Interviewer: A tyrosine on a target loop sits amid several residues of a nanobody's CDR3 loop. The target is an FHA domain-containing protein from Cyanobacteriota, with this sequence: MITLTLLHPLQSIPVQNWTFGTESVVRVGRSTDNDVVLYSAVVSRHHVELRQDGDQWKVVNLGTNGTYIDGKRVDECDAKDGLIIRLASSGPKIQIRLEGEDNENSSVGTTSKRSSKMNANDKSKDTLVNQDT

The nanobody, our binder, starts as: QVQLVETGGGLVQPGGSLRLSCTASGFTFSDSYMNWVRQAPGKGLEWLSRISGDGGSTKYADSVKGRFTISRDNAKNTLYLQMNSLQPDDTAVYFCARQIEDVPHALNAIESWGQGTQVTVSS

The predicted pose of the binder on its target:
Amino acid sequence: MITLTLLHPLQSIPVQNWTFGTESVVRVGRSTDNDVVLYSAVVSRHHVELRQDGDQWKVVNLGTNGTYIDGKRVDECDAKDGLIIRLASSGPKIQIRLEGEDNENSSVGTTSKRSSKMNANDKSKDTLVNQDT
Amino acid sequence: QVQLVETGGGLVQPGGSLRLSCTASGFTFSDSYMNWVRQAPGKGLEWLSRISGDGGSTKYADSVKGRFTISRDNAKNTLYLQMNSLQPDDTAVYFCARQIEDVPHALNAIESWGQGTQVTVSS
Repeated sequence: MITLTLLHPLQSIPVQNWTFGTESVVRVGRSTDNDVVLYSAVVSRHHVELRQDGDQWKVVNLGTNGTYIDGKRVDECDAKDGLIIRLASSGPKIQIRLEGEDNENSSVGTTSKRSSKMNANDKSKDTLVNQDT
Repeated sequence: QVQLVETGGGLVQPGGSLRLSCTASGFTFSDSYMNWVRQAPGKGLEWLSRISGDGGSTKYADSVKGRFTISRDNAKNTLYLQMNSLQPDDTAVYFCARQIEDVPHALNAIESWGQGTQVTVSS
């Protein structure tokens, strides 16, 4: 299970999250055919993918403006719990959370609880305050 | 470069009024939907209001409808939020937010954010 959280670029406040329980590829971009849609002009229509290979997730850049970790462009890297990527050097920030790696220190959202998606038996309800679509 | 700068926050007593301003630069202001969004202490982001580029269409969250009025002055590149009948649970950081795409009010459609201005409603 993987959760992507859109963060406010200056305040790192959670804006919106998406949780994927069964997918082996999560597509992120400006086009509405992505799994995570970000309507930023600097985001490519198909910008970055999170690909599961076995037990490990990888971040794979597809966007022309690049994907950045700590201000450095990456083409591909392993996804670690709590990793923050930025689409384009000045674009949206996405935090990646991985289920099954319960490292308390990597839950950097601190007071916010993110895991709100029902899986088989359990449901946690910690949702962003947002007007639905 | 795009900038959104909020001003007009402060301390106000319950029942009071406050007007927030957001000065925009680095883009064609009249081409963008503009939004107000707030974060109360210990809570997530709450969308409050949106106004179309020409000012002809406005929308409000139920929590502020009738008390808050969004407006814009395209000649001054300025967005406004008039807040009346303020109560303690209106205490929050208020953000000006630019939206380019004509989609329903969606926080993932915000292209640019301001840094926010603090509003505190307290006796």

What do the comparisons rest on?

Designer: The structures and the effects on binding are all computed, not measured. Numbering is sequential along each chain, with no antibody scheme, and each mutant is compared with the baseline, the best design so far.

Interviewer: The binder's Leu107, in CDR3, rests against target Val15. After mutating leucine 107 to tyrosine, how well does it bind?

Designer: Probably about as well as before, so the baseline stays. Tyr107 also meets Val15, suggesting that a ring can supply similar nonpolar contact in this setting.

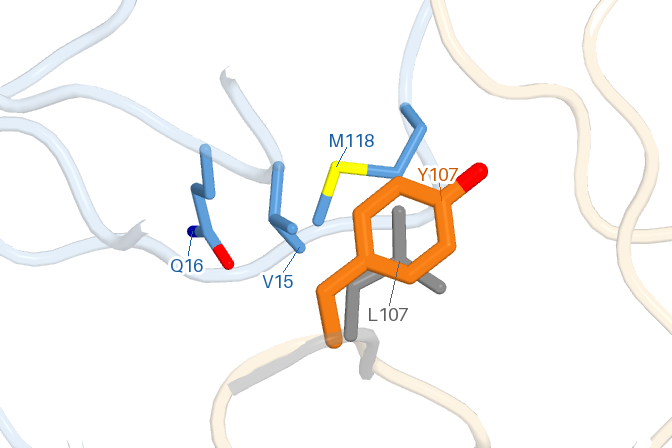
Leucine 107 to tyrosine, with the old side chain gray, the new one orange, and target Val15, Gln16 and Met118 blue. These views use one predicted model apiece and draw its polar contacts as dashes; the text counts only contacts that most of the models share.

Interviewer: Ala109 in CDR3 touches that loop tyrosine, target Tyr39. Were the binder to carry alanine 109 to valine, how would it fare?

Designer: Likely far worse than the baseline. The mutant has no reliable predicted placement on the target. A branched side chain may crowd a spot where only a methyl group fits.

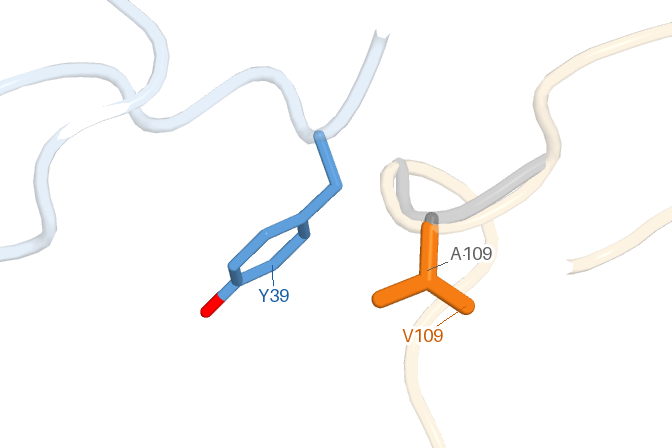
Alanine 109 to valine, overlaid on the earlier pose beside target Tyr39.

Interviewer: CDR3's Glu101 also lies against target Tyr39. Would glutamate 101 to aspartate hurt the binder's grip?

Designer: Yes, it is predicted to weaken binding, and the binder's position becomes uncertain. Aspartate keeps the charge but is a carbon shorter, which may leave less surface to lay against the ring.

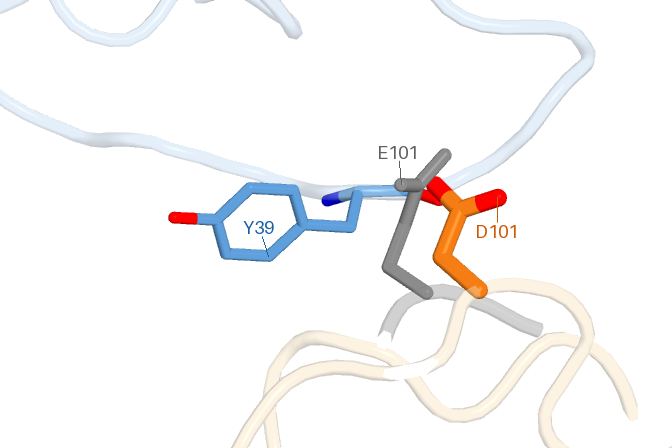
Glutamate 101 to aspartate, with target Tyr39.

Interviewer: Glu111 in CDR3 sits against target Ser40 and Ala41, hydrogen bonding to the serine and to the alanine's backbone. Does glutamate 111 to leucine weaken or strengthen the association?

Designer: It weakens it greatly in the prediction, and no trustworthy arrangement emerges. Leucine's side chain cannot accept hydrogen bonds, which is the likely cause.

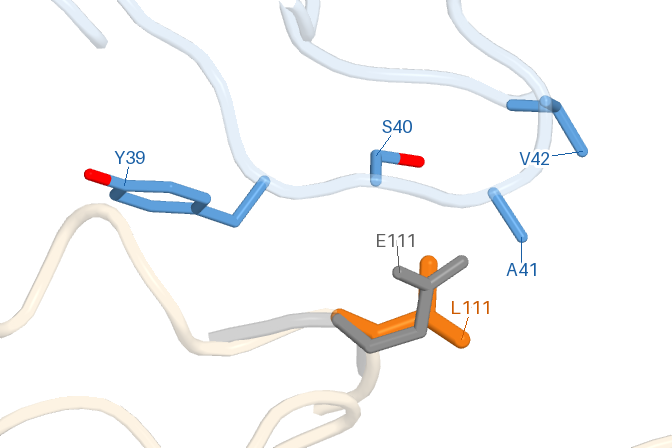
Glutamate 111 to leucine, with target Tyr39, Ser40, Ala41 and Val42.

Interviewer: Back to the binder's Leu107, on target Val15. Can you tell me whether leucine 107 to glycine damages the interface?

Designer: Yes, binding likely suffers badly. The complex cannot be modelled with confidence. Glycine removes the side chain that covers Val15 and may also make CDR3 too flexible.

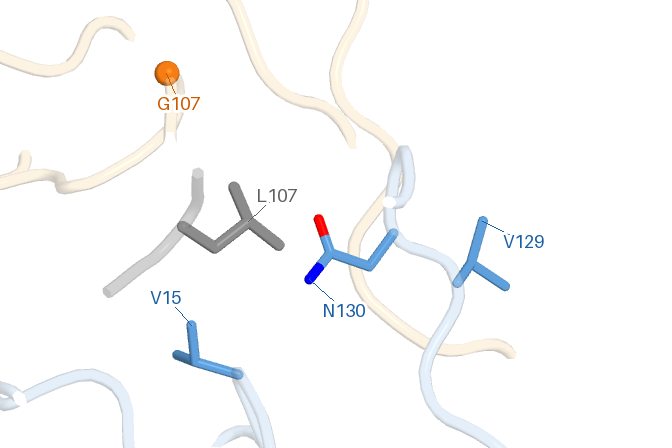
Leucine 107 to glycine, overlaid on the earlier pose with target Val15, Val129 and Asn130.

Interviewer: The binder still has Glu101 against target Tyr39. How well does it bind with glutamate 101 to leucine?

Designer: Probably far better, and this mutant becomes the baseline. The binder shifts, and Leu101 touches target Arg30, Ser40 and Ala41 as well as Tyr39. The patch seems to suit a nonpolar side chain, which is easier to bury than a charge. Even arginine offers a hydrocarbon stem to lean on.

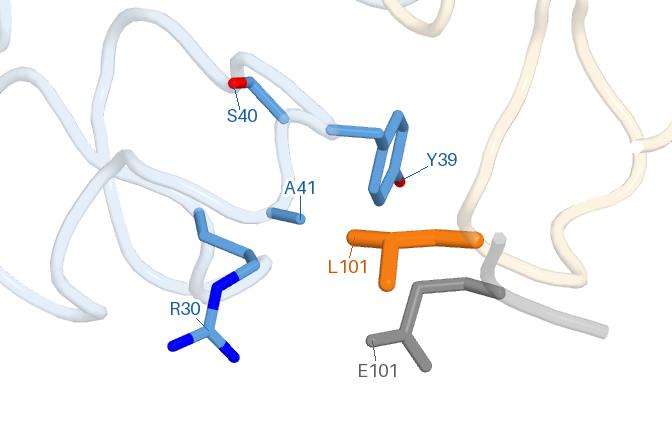
Glutamate 101 to leucine, with target Arg30, Tyr39, Ser40 and Ala41.

Interviewer: Gln99 in CDR3 makes no consistent contact with the target. How would glutamine 99 to serine fare against the new baseline?

Designer: Likely much worse. The binder repositions, though Ser99 makes no consistent contact either. The contacts don't explain the loss; perhaps glutamine supports the shape of CDR3.

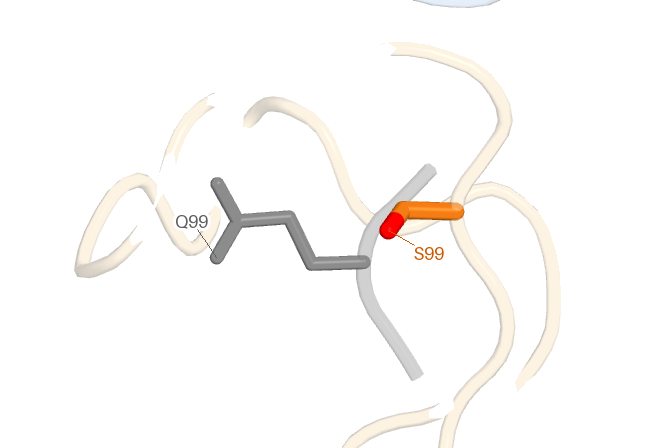
Glutamine 99 to serine, with no target residue near enough to draw.

Interviewer: CDR3's Val103 leans on target Tyr39. Would valine 103 to leucine loosen the binder's hold?

Designer: Yes, predicted binding falls sharply. Leu103 still meets Tyr39, but the binder moves, its Ile100 leaving target Ala41 and its Leu101 leaving target Arg30. The longer side chain may push its neighbours out of place.

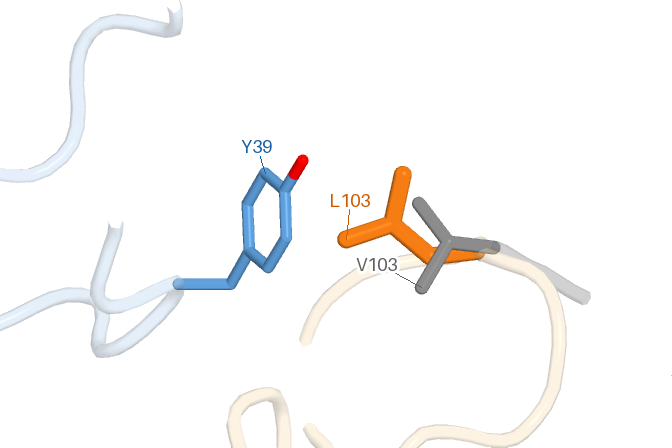
Valine 103 to leucine beside target Tyr39, with the old binder overlaid on the new pose.

Interviewer: Lys59, in CDR2, has no lasting contact with the target. Does lysine 59 to histidine weaken or strengthen the association?

Designer: It is expected to do neither, so lysine stays. The pose changes, but His59 finds no steady partner either, which may be why the mutation matters little.

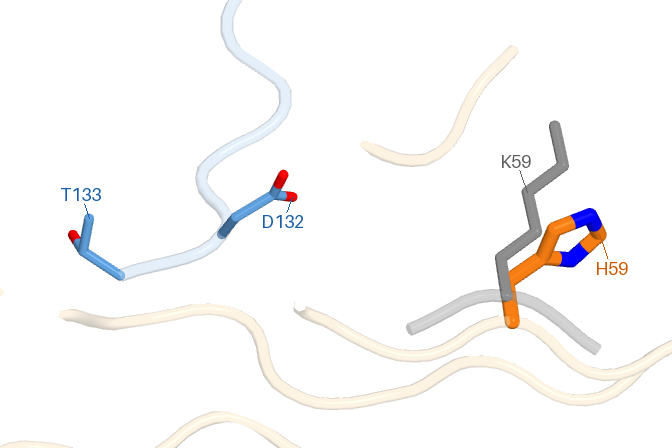
Lysine 59 to histidine, with target Asp132 and Thr133.

Interviewer: The binder's Leu101 touches target Arg30, Tyr39, Ser40 and Ala41. Can you say whether leucine 101 to isoleucine damages the interface?

Designer: No, it likely benefits binding, and Ile101 joins the baseline. The binder resettles, with Ile101 touching Arg30, Tyr39 and Ser40 but not Ala41. Those contacts alone don't account for the gain. Branching nearer the backbone may fit the patch better or steady the loop.

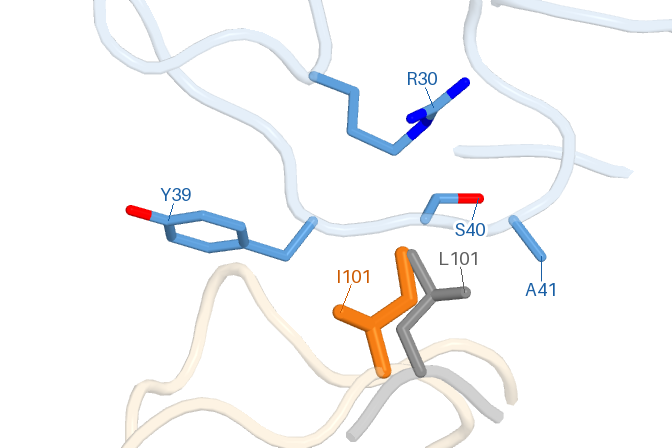
Leucine 101 to isoleucine, with target Arg30, Tyr39, Ser40 and Ala41.

Interviewer: With Ile101 in place, the binder's Val103 still rests on target Tyr39. After valine 103 to leucine, how well does this version bind?

Designer: Probably far less well. Leu103 keeps Tyr39, but the binder shifts, parting its Ile100 from target Ala41 and its Ile101 from target Arg30 and Ser40. Similar losses in both backgrounds suggest there is little room for extra length here.

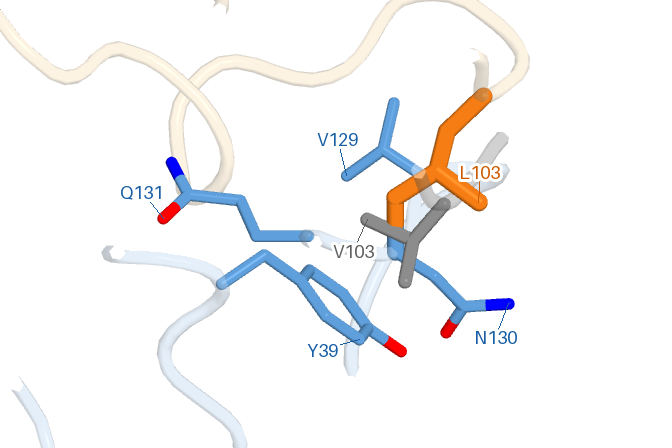
Valine 103 to leucine, with target Tyr39, Val129, Asn130 and Gln131.

Interviewer: And were this baseline to carry leucine 107 to tyrosine, replacing the leucine on target Val15, how would it fare?

Designer: Likely far worse. In an altered pose, Tyr107 touches target Met118 and Asn130 as well as Val15, so added contacts need not help. The same mutation looks neutral in the starting design. Perhaps the pose adopted with Ile101 accommodates the larger ring less easily.

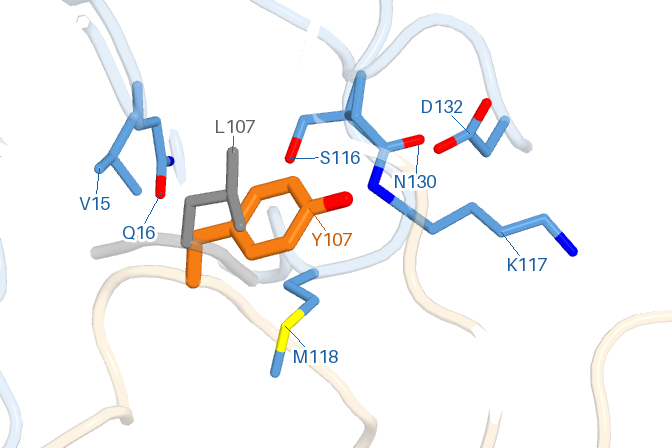
Leucine 107 to tyrosine, with target residues including Val15, Met118 and Asn130.

Interviewer: His105 in CDR3 only grazes target Asn130. Would histidine 105 to glutamine hurt the grip?

Designer: No, predicted binding holds steady, and the baseline is unchanged. Gln105 has no regular target contact, so that glancing touch seems dispensable.

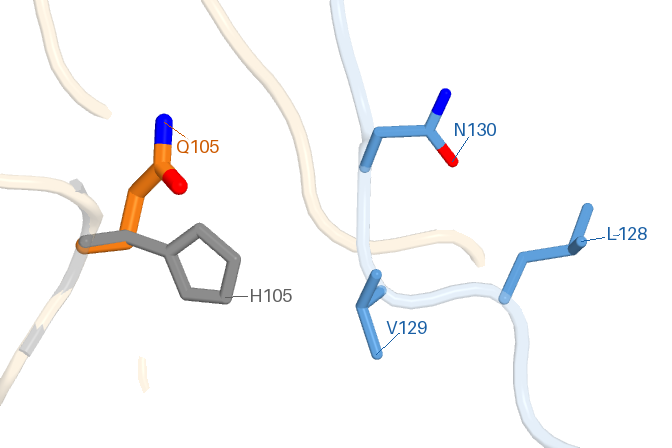
Histidine 105 to glutamine, with target Leu128, Val129 and Asn130.

Interviewer: The binder's Ile101 lies against target Arg30, Tyr39 and Ser40. Does isoleucine 101 to valine weaken or strengthen the association?

Designer: It weakens the modelled association. The binder shifts, and Val101 keeps Tyr39 and Ser40 but loses Arg30. Valine has the same branching with one carbon less, so reach appears to matter too.

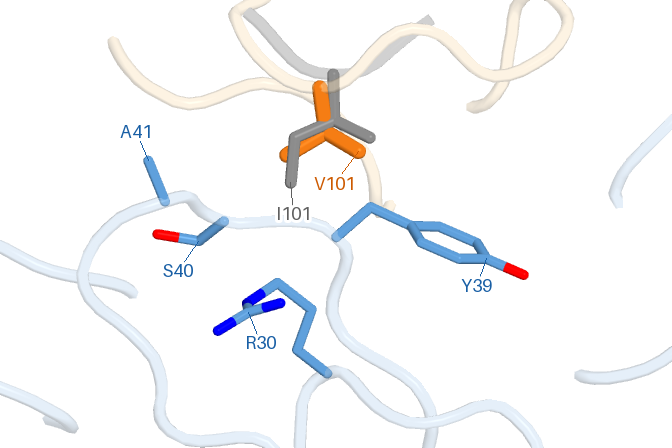
Isoleucine 101 to valine, with target Arg30, Tyr39, Ser40 and Ala41.

Interviewer: The binder's Glu111 still hydrogen bonds to target Ser40 and the Ala41 backbone. Can you tell me whether glutamate 111 to tryptophan harms the interface?

Designer: Yes, binding likely suffers severely, and the binder has no dependable placement. Like leucine, tryptophan cannot replace the carboxylate as a hydrogen bond acceptor, and its bulk may add to the problem.

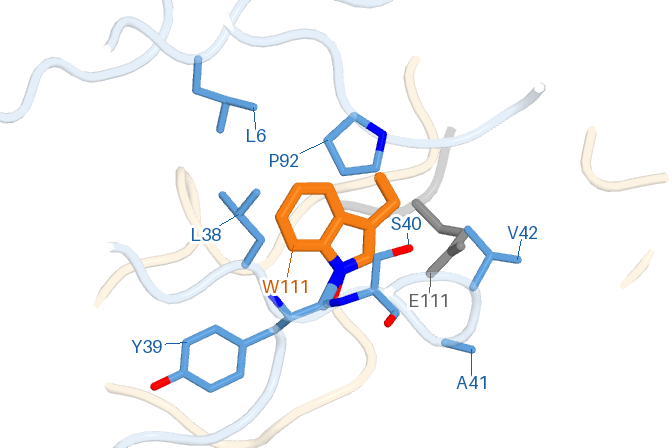
Glutamate 111 to tryptophan, with target residues including Tyr39, Ser40, Ala41 and Val42.

Interviewer: Which design comes out best overall?

Designer: The one whose only net change is glutamate 101 to isoleucine, reached by way of leucine. It is predicted to bind far better than the start, and its interface is modelled with confidence. Its sequence is: QVQLVETGGGLVQPGGSLRLSCTASGFTFSDSYMNWVRQAPGKGLEWLSRISGDGGSTKYADSVKGRFTISRDNAKNTLYLQMNSLQPDDTAVYFCARQIIDVPHALNAIESWGQGTQVTVSS

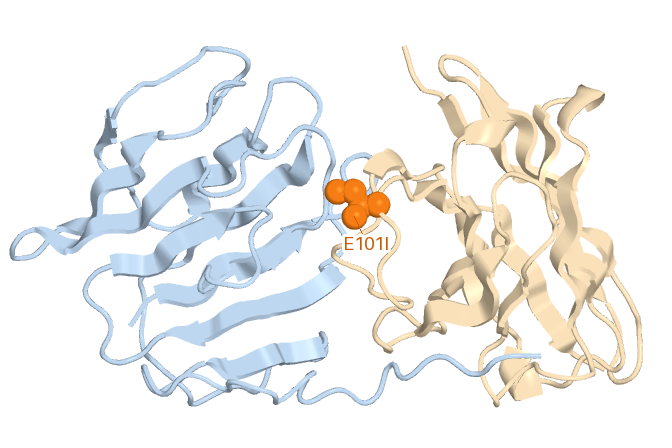
The final complex, with the target pale blue, the binder pale orange, and the side chain from glutamate 101 to isoleucine as orange spheres.

Interviewer: So what does this target want from a binder?

Designer: The predictions favor a CDR3 fitted closely around target Tyr39, Ser40 and Ala41. Binder position 101 does best with a nonpolar side chain long enough to reach target Arg30, isoleucine ahead of leucine. Compact Val103 and Ala109 suit Tyr39, Glu111 supplies hydrogen bonds to Ser40 and the Ala41 backbone, and Leu107 covers target Val15.

Other modelled contacts are untested by mutation. The binder's Ile100 touches target Ala41, and its Asn108 hydrogen bonds to the backbone of target Val37 and Tyr39. Framework residues Gln39, Leu45, Phe95, Trp113, Gly114 and Gln115 line the target's stretch from His8 to Val15.

On the binder, the predictions argue against acidic or shorter side chains at 101, extra bulk at 103 or 109, and hydrophobic replacements at 111. They also disfavor glycine at 107, and tyrosine there once Ile101 is present. They favor keeping Gln99, even though it has no steady contact with the target.